Sequence changes in a minibinder against CDP-paratose 2-epimerase

The target is CDP-paratose 2-epimerase from Planctomycetota.

Target sequence: MAVFEASVELACSPETVFEFLVQPENIRLITPSSVMLVFDAAPQQLSLGARMEFRVQAYGVVRSAVHDVTEWDEPRKFVERQVEGPLGSWEHEHFFTPISHGCRVTDRITFVPPGGVLGLLINERKIRESLEDGFGHRHHELEKQFGTPSGAA

Starting binder sequence: HMEEFLDLLDQAEALLDRAEEIAERYDVLGDPELKEILEEVARVQRKLVRDYRNPASDWEDVKRETERELRRLKRRLERFERRAKAAQ

Here is the predicted structure of the unmutated complex.
Amino acid sequence: MAVFEASVELACSPETVFEFLVQPENIRLITPSSVMLVFDAAPQQLSLGARMEFRVQAYGVVRSAVHDVTEWDEPRKFVERQVEGPLGSWEHEHFFTPISHGCRVTDRITFVPPGGVLGLLINERKIRESLEDGFGHRHHELEKQFGTPSGAA
Amino acid sequence: HMEEFLDLLDQAEALLDRAEEIAERYDVLGDPELKEILEEVARVQRKLVRDYRNPASDWEDVKRETERELRRLKRRLERFERRAKAAQ
């Protein structure tokens, strides 16, 4: 069981960025194009119990996945979990914490690398590298969209 | 081209799924030939994604090349399966 976590601070309310990030279309737009995120089925807005079916290029392969939204505490938190996909397990917690002049968005991912034949191609190191690149990009895009707090940058 | 691109990705994913089935059925997960086939499927997928996203690429050439590589890998996996079955 491995954990990855990344945060970004934004000059917007938790409500504002929560509303943005619960739209799969917006997630696709802020995902690195090299990940090639394609939704086969997803609602326009997520809610508790929502299902997303998608494909990604990650971890050296292109695979299909199904995730469900398993927790929903608007505008502070939601959680999605792999129901079908390439990893042994995957849980993604989205936290939206108010701060003095904005919101801190934290992405925490708890995962188990794949077994079987995919385990021959994909290990924890590759997964961490992909997450670092992907969330680095995503958080930079959010900074461009919403700004950073306090004029210090 | 999106529909054709996604279809090619599905074909590659199907090869990975078939390899999983073969490894489970015949208990050959550790076989180096199976690993080499898996690595080649992953390479074809990465190349396909790279070429699809490159505006300088000729899609008809990319599609034809990818189809040729997937057919070759499918046949290679089929031969591997026959050998694994015969070794039972």

All structures and binding outcomes are computed predictions, and none has been tested by experiment.

The starting binder serves as the first template. The change L29→Y replaces a loop leucine that lies against target G116, V117 and L120. Put simply, the binder is predicted to stick to the target about as before. Tyrosine stays against G116 and V117 but leaves L120, so the larger ring appears to offer no net advantage. The template keeps L29.

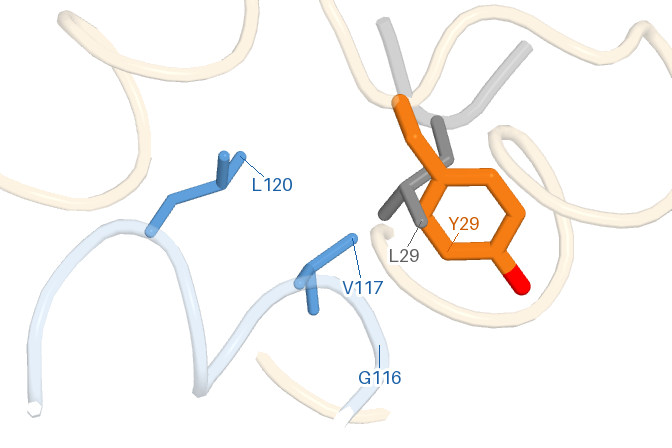
The L29→Y change near target G116, V117 and L120, with the old side chain in gray, the new one in orange and target residues in blue. Throughout, dashed lines are the polar contacts of just the one model drawn; the discussion ignores those that don't recur across predictions.

The variant A19→F/L29→V alters the same loop leucine and a helix 1 alanine that only grazes target V117. This form of the binder is predicted to grip less tightly and is set aside. Both new residues meet V117, and V29 keeps target L120 but loses G116. Among other shifts, binder E20 trades its hydrogen bond to the V117 backbone for a salt bridge with target R63. This rearrangement may be the cost, though neither change can be singled out.

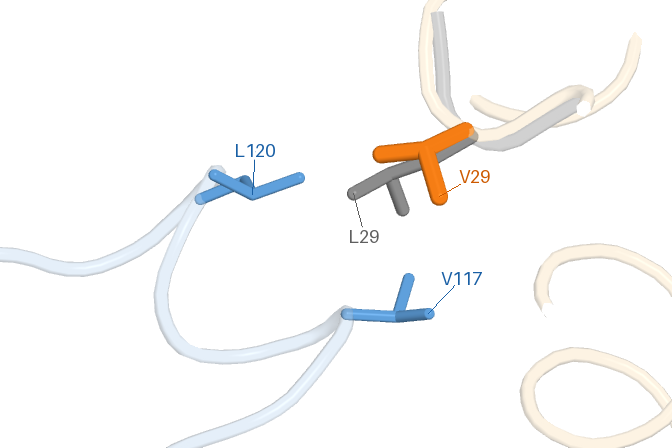
The L29→V change near target V117 and L120, with the old binder superimposed on the new pose.

In helix 1, L6→K replaces a leucine that contacts target V38 and R55 and makes a backbone hydrogen bond to R55. The binder with this change is predicted to outbind the template. Lysine gives up V38, retains the R55 interactions and forms a salt bridge with target D40. Its long hydrocarbon stem probably does part of leucine's work while delivering a positive charge to the acidic residue. This variant becomes the template.

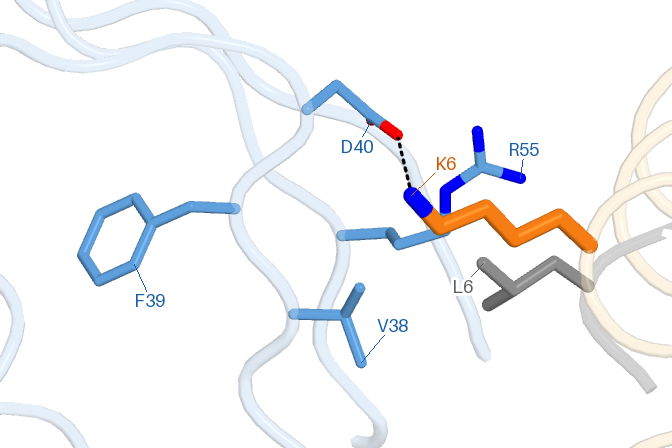
The L6→K change with target V38, F39, D40 and R55.

In helix 2, Q45→M replaces a glutamine that rests against target V62 and hydrogen-bonds to its backbone. The change is expected to make the binder stick less tightly. Methionine touches target V61 and V62, but the hydrogen bond is gone. Added nonpolar contact seems a poor exchange for an amide that satisfies the backbone of this target strand, and Q45 stays.

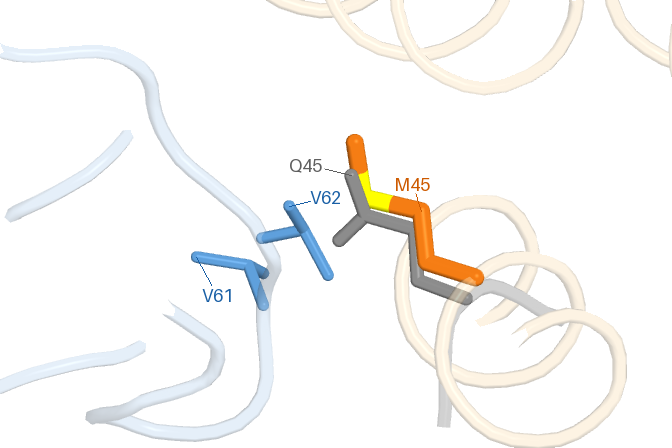
The Q45→M change beside target V61 and V62.

The change K6→Y replaces the lysine that pairs with target D40 and contacts R55. The tyrosine form has a far weaker predicted grip. The ring reaches target V38 and R55, but the salt bridge and backbone hydrogen bond both disappear, and binder E13 and R53 lose close packing with target S64 and S33, respectively. A bulky, uncharged ring probably both forfeits the charge pairing and disturbs how the binder sits.

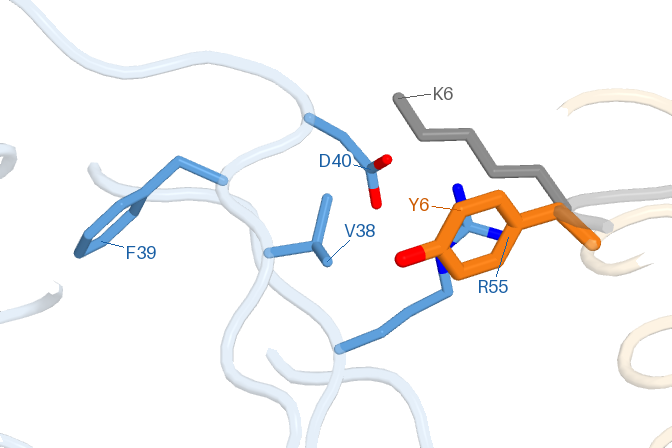
The K6→Y change with target V38, F39, D40 and R55.

The variant K6→M/E20→D alters that lysine again, along with a helix 1 glutamate that touches target V117 and hydrogen-bonds to its backbone. In the model, it falls far short of the template. D20 preserves the glutamate's contacts, whereas M6 keeps the R55 interactions and meets target V38 but cannot pair with D40. Other losses include the hydrogen bond from binder R46 to target G60. The missing positive charge is a plausible cause, although this pair does not isolate it.

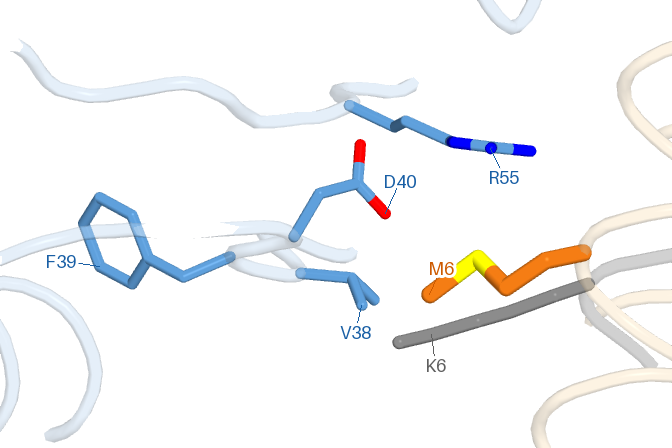
The K6→M change with target V38, F39, D40 and R55.

The change E13→S shortens a helix 1 glutamate that forms a salt bridge with target R63 and hydrogen-bonds to both the side chain and backbone of target S64. The binder is predicted to stick less tightly as a result. Serine makes hydrogen bonds to the target V62 backbone and to R63, but the salt bridge and S64 bonds are lost, as is the bond from binder R46 to target G60. It apparently lacks the reach and charge to serve R63 and S64 together.

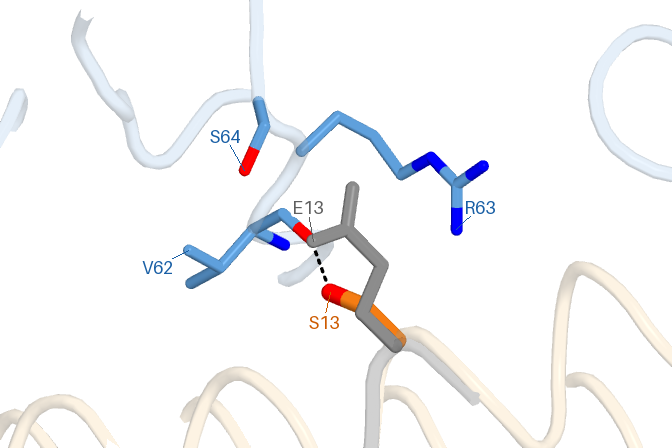
The E13→S change beside target V62, R63 and S64.

In helix 2, V49→Q replaces a valine lying against target M36 and Q57. The glutamine form is computed to grip less tightly. It keeps both neighbors, adds target V62 and hydrogen-bonds to Q57, so the contacts do not explain the decline. One possibility is that an amide is costly to strip of water beside the nonpolar M36 and V62.

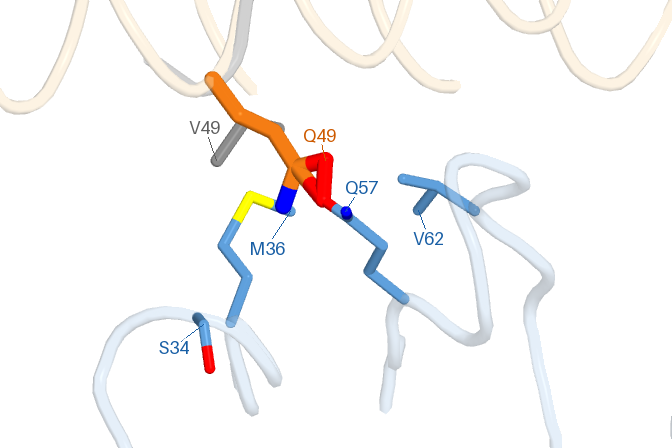
The V49→Q change among target S34, M36, Q57 and V62.

The change R46→M replaces the helix 2 arginine that hydrogen-bonds to the backbone of target G60. This binder is predicted to underperform the template. Methionine lies against target Q57 and G60 without that bond, and binder V49 loses contact with Q57. As at binder position 45, a side chain able to donate a hydrogen bond seems to suit the target backbone better than a nonpolar one.

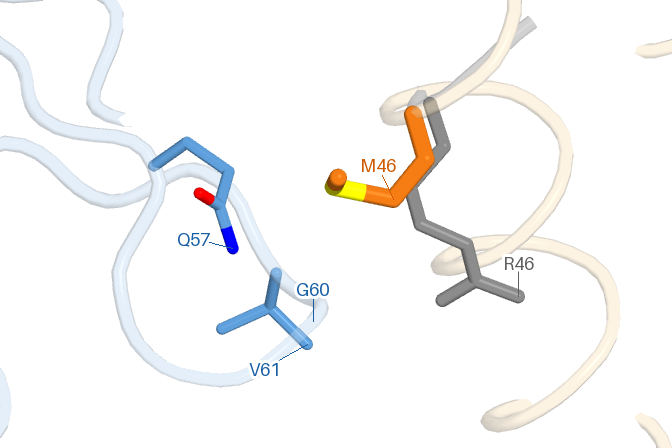
The R46→M change near target Q57, G60 and V61.

The change E13→D removes one methylene group from the glutamate that engages target R63 and S64. Put simply, it makes the modelled binder stick less tightly. Aspartate retains the salt bridge to R63 but no longer contacts S64. Together with the serine variant, this suggests that charge alone is insufficient and that glutamate's reach to S64 matters.

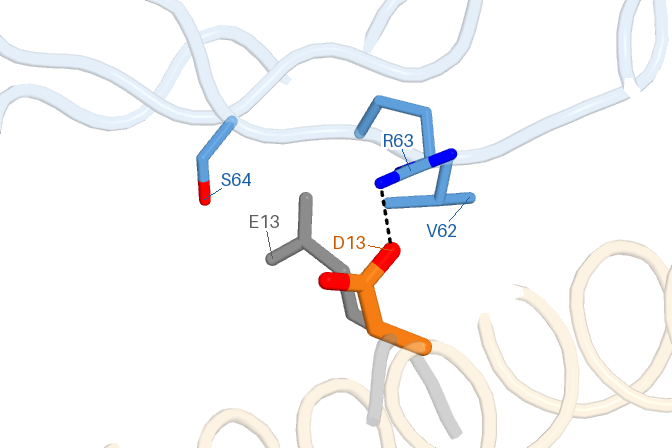
The E13→D change beside target V62, R63 and S64.

In helix 1, L16→F replaces a leucine that has only marginal contact with target V62, R63 and V117. The phenylalanine form is predicted to grip the target more tightly. Its ring settles against target V61, L118 and L121, probably filling a hydrophobic space between strand and helix that leucine leaves open. F16 joins K6 in the template.

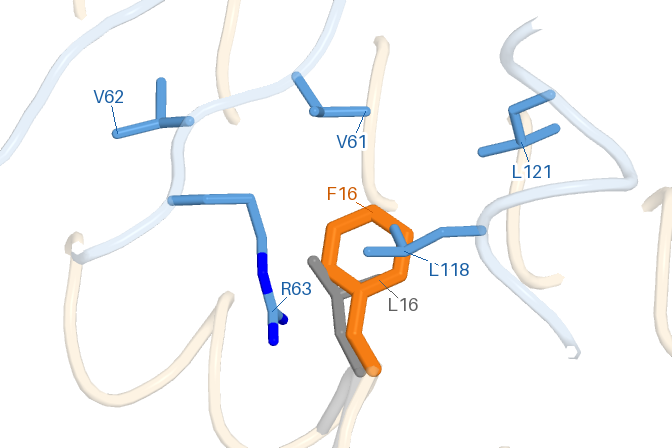
The L16→F change among target V61, V62, R63, L118 and L121.

The variant L9→N/V49→F alters a helix 1 leucine that contacts target V62 and the valine next to target M36 and Q57. Its predicted binding falls below that of the template. N9 hardly reaches the target, while F49 meets target M36, R55 and V62. Binder K6 loses its salt bridge and backbone hydrogen bond, and binder E13 loses its salt bridge. Either lost hydrophobic support or added bulk could be unsettling these polar contacts.

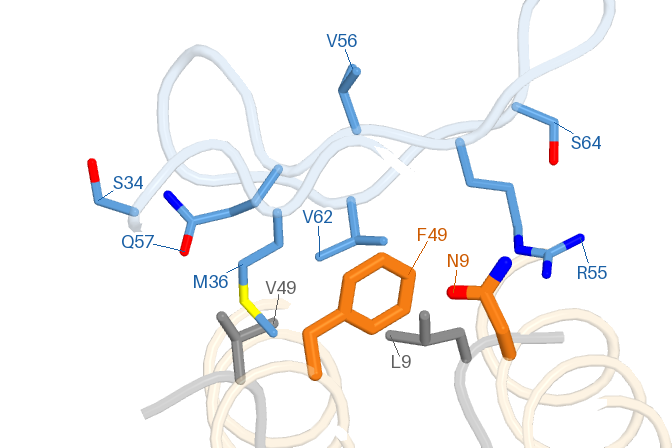
The L9→N/V49→F changes with target S34, M36, R55, V56, Q57, V62 and S64.

In helix 2, L38→V/A42→W replaces a leucine touching target V117 and L121 and an alanine that only brushes target G60, V61 and L121. The pair is predicted to make the binder stick far less tightly. Binder V38 keeps the leucine's partners. W42 lies against G60, V61 and L121 and hydrogen-bonds to the target Y59 backbone, while binder R46 loses its bond to G60. Tryptophan may be too large for this space despite its new contacts, but it is not tested alone.

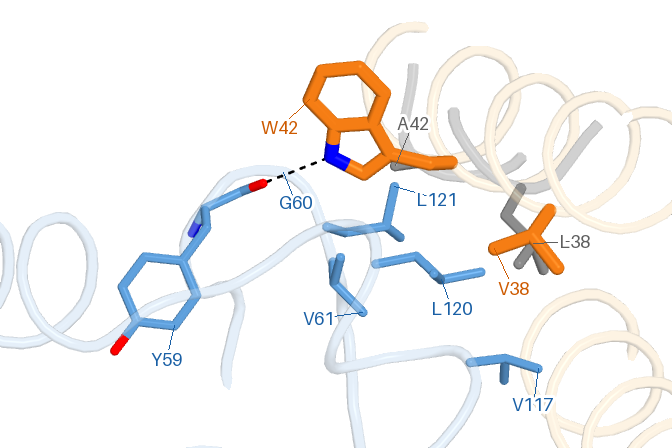
The L38→V/A42→W changes with target Y59, G60, V61, V117, L120 and L121.

The change E20→D, now made alone, shortens the glutamate that touches target V117 and bonds to its backbone. This form is expected to grip about as tightly as the template, which keeps E20. Aspartate preserves both interactions, and binder A19 comes against V117. Either acid seems adequate here, which points to K6→M as the likelier liability in the earlier pair, although the template has since gained F16.

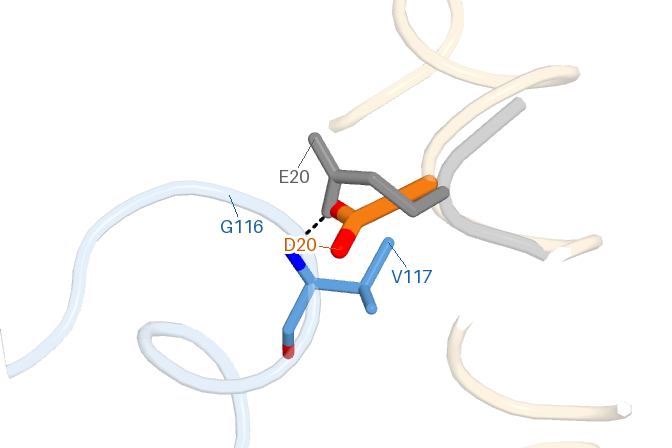
The E20→D change beside target G116 and V117.

The variant L38→A/R53→Q alters two helix 2 residues, the leucine against target V117 and L121 and an arginine that contacts target S33 and hydrogen-bonds to its side chain and backbone. This binder is predicted to outbind the template, and both changes are carried forward. A38 keeps only L121, and Q53 keeps only the bond to the S33 backbone. Meanwhile, binder A19 gains contact with target V117, and binder E20 with target G116. Smaller side chains may let helix 1 sit closer, but the gain cannot be assigned to either change.

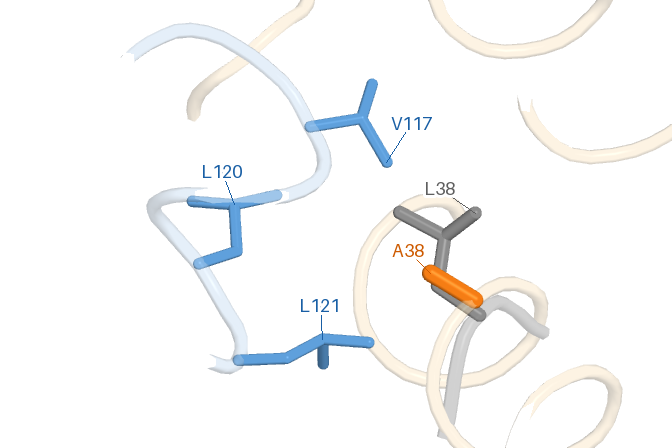
The L38→A change near target V117, L120 and L121.

The variant K6→M/E20→G replaces the lysine paired with target D40 and the glutamate that now touches target G116 and V117. Together, the changes make the modelled binder stick far less tightly. Methionine again meets target V38 and R55 without a salt bridge, and glycine loses the hydrogen bond to V117 and nearly all contact. Removing polar anchors at both ends of this stretch is the likely cause, and glycine may also destabilize helix 1.

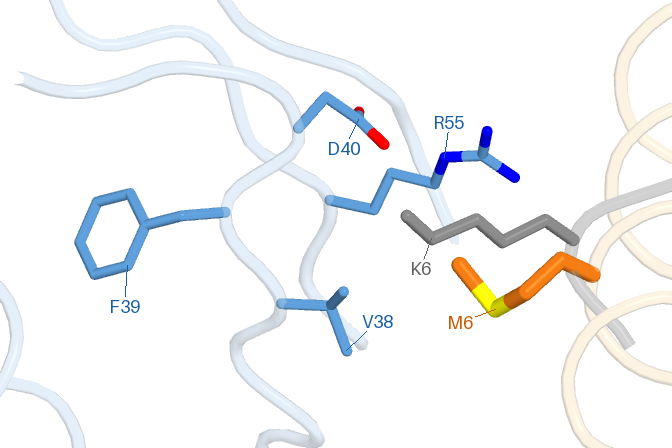
The K6→M change beside target V38, F39, D40 and R55.

The variant E20→H/Q45→I replaces the residues that hydrogen-bond to the target backbone at V117 and V62, respectively. This form has a far weaker computed grip. Both bonds vanish, with H20 only skimming target G116 and V117 and I45 touching target G60 instead of V62. Binder R46 meets target Y59, while the distant binder K6 loses its hold on target D40 and R55. Such remote losses suggest that the whole binder shifts, with each change's share unresolved.

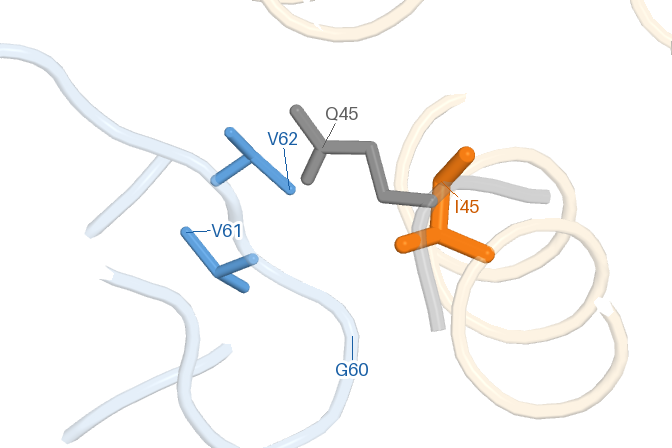
The Q45→I change near target G60, V61 and V62.

In helix 3, R83→K replaces an arginine that has no persistent contact with the target. The binder with this change roughly matches the template in predicted binding. Lysine also stays clear of the target, as is reasonable for a swap that conserves charge away from the interface. The template keeps R83.

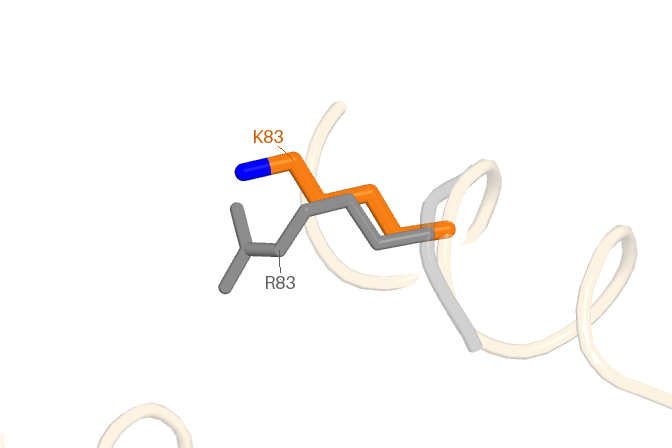
The R83→K change, with no target residue near enough to be drawn.

The best design overall carries L6→K/L16→F/L38→A/R53→Q. It is predicted to bind far better than the starting binder, and its interface is modelled with confidence.

Final binder sequence: HMEEFKDLLDQAEALFDRAEEIAERYDVLGDPELKEIAEEVARVQRKLVRDYQNPASDWEDVKRETERELRRLKRRLERFERRAKAAQ

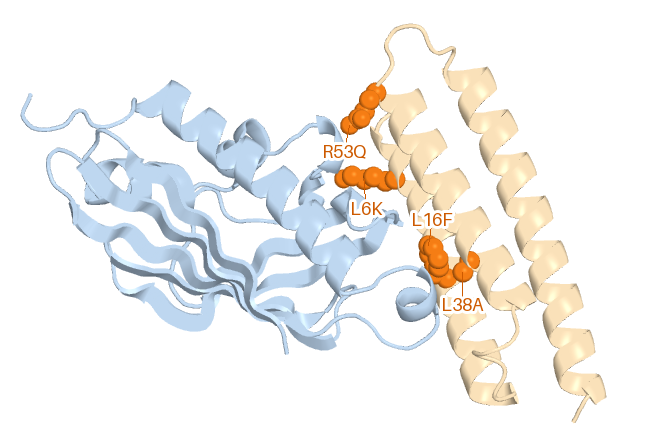
The whole final complex, with the target in pale blue, the binder in pale orange and the side chains that differ from the start as orange spheres.

The predictions favor a binder whose helix 1 complements the charges on the target strands. Position 6 does best with lysine facing target D40, and position 13 with a glutamate long enough to engage both target R63 and S64. Binder D10 and D17 pair with target R55 and R63, although neither is varied. An aromatic ring at position 16 suits the hydrophobic patch of target V61, L118 and L121, while binder F5, L9 and V49 provide nonpolar cover around target M36 and V62.

The predictions also favor polar side chains that bond to the target backbone, namely binder Q45 to V62, binder R46 to G60 and either acid at binder position 20 to V117. Alanine at binder position 38 and glutamine at 53 are favored as a pair. The changes to avoid are uncharged residues at 6, shorter ones at 13, methionine at 45 or 46 and glutamine at 49. Large aromatic residues at 19, 42 and 49 also look unfavorable, though each appears only alongside another change. Throughout, extra contacts tend not to improve predicted binding when they cost an existing salt bridge or a hydrogen bond to the target backbone.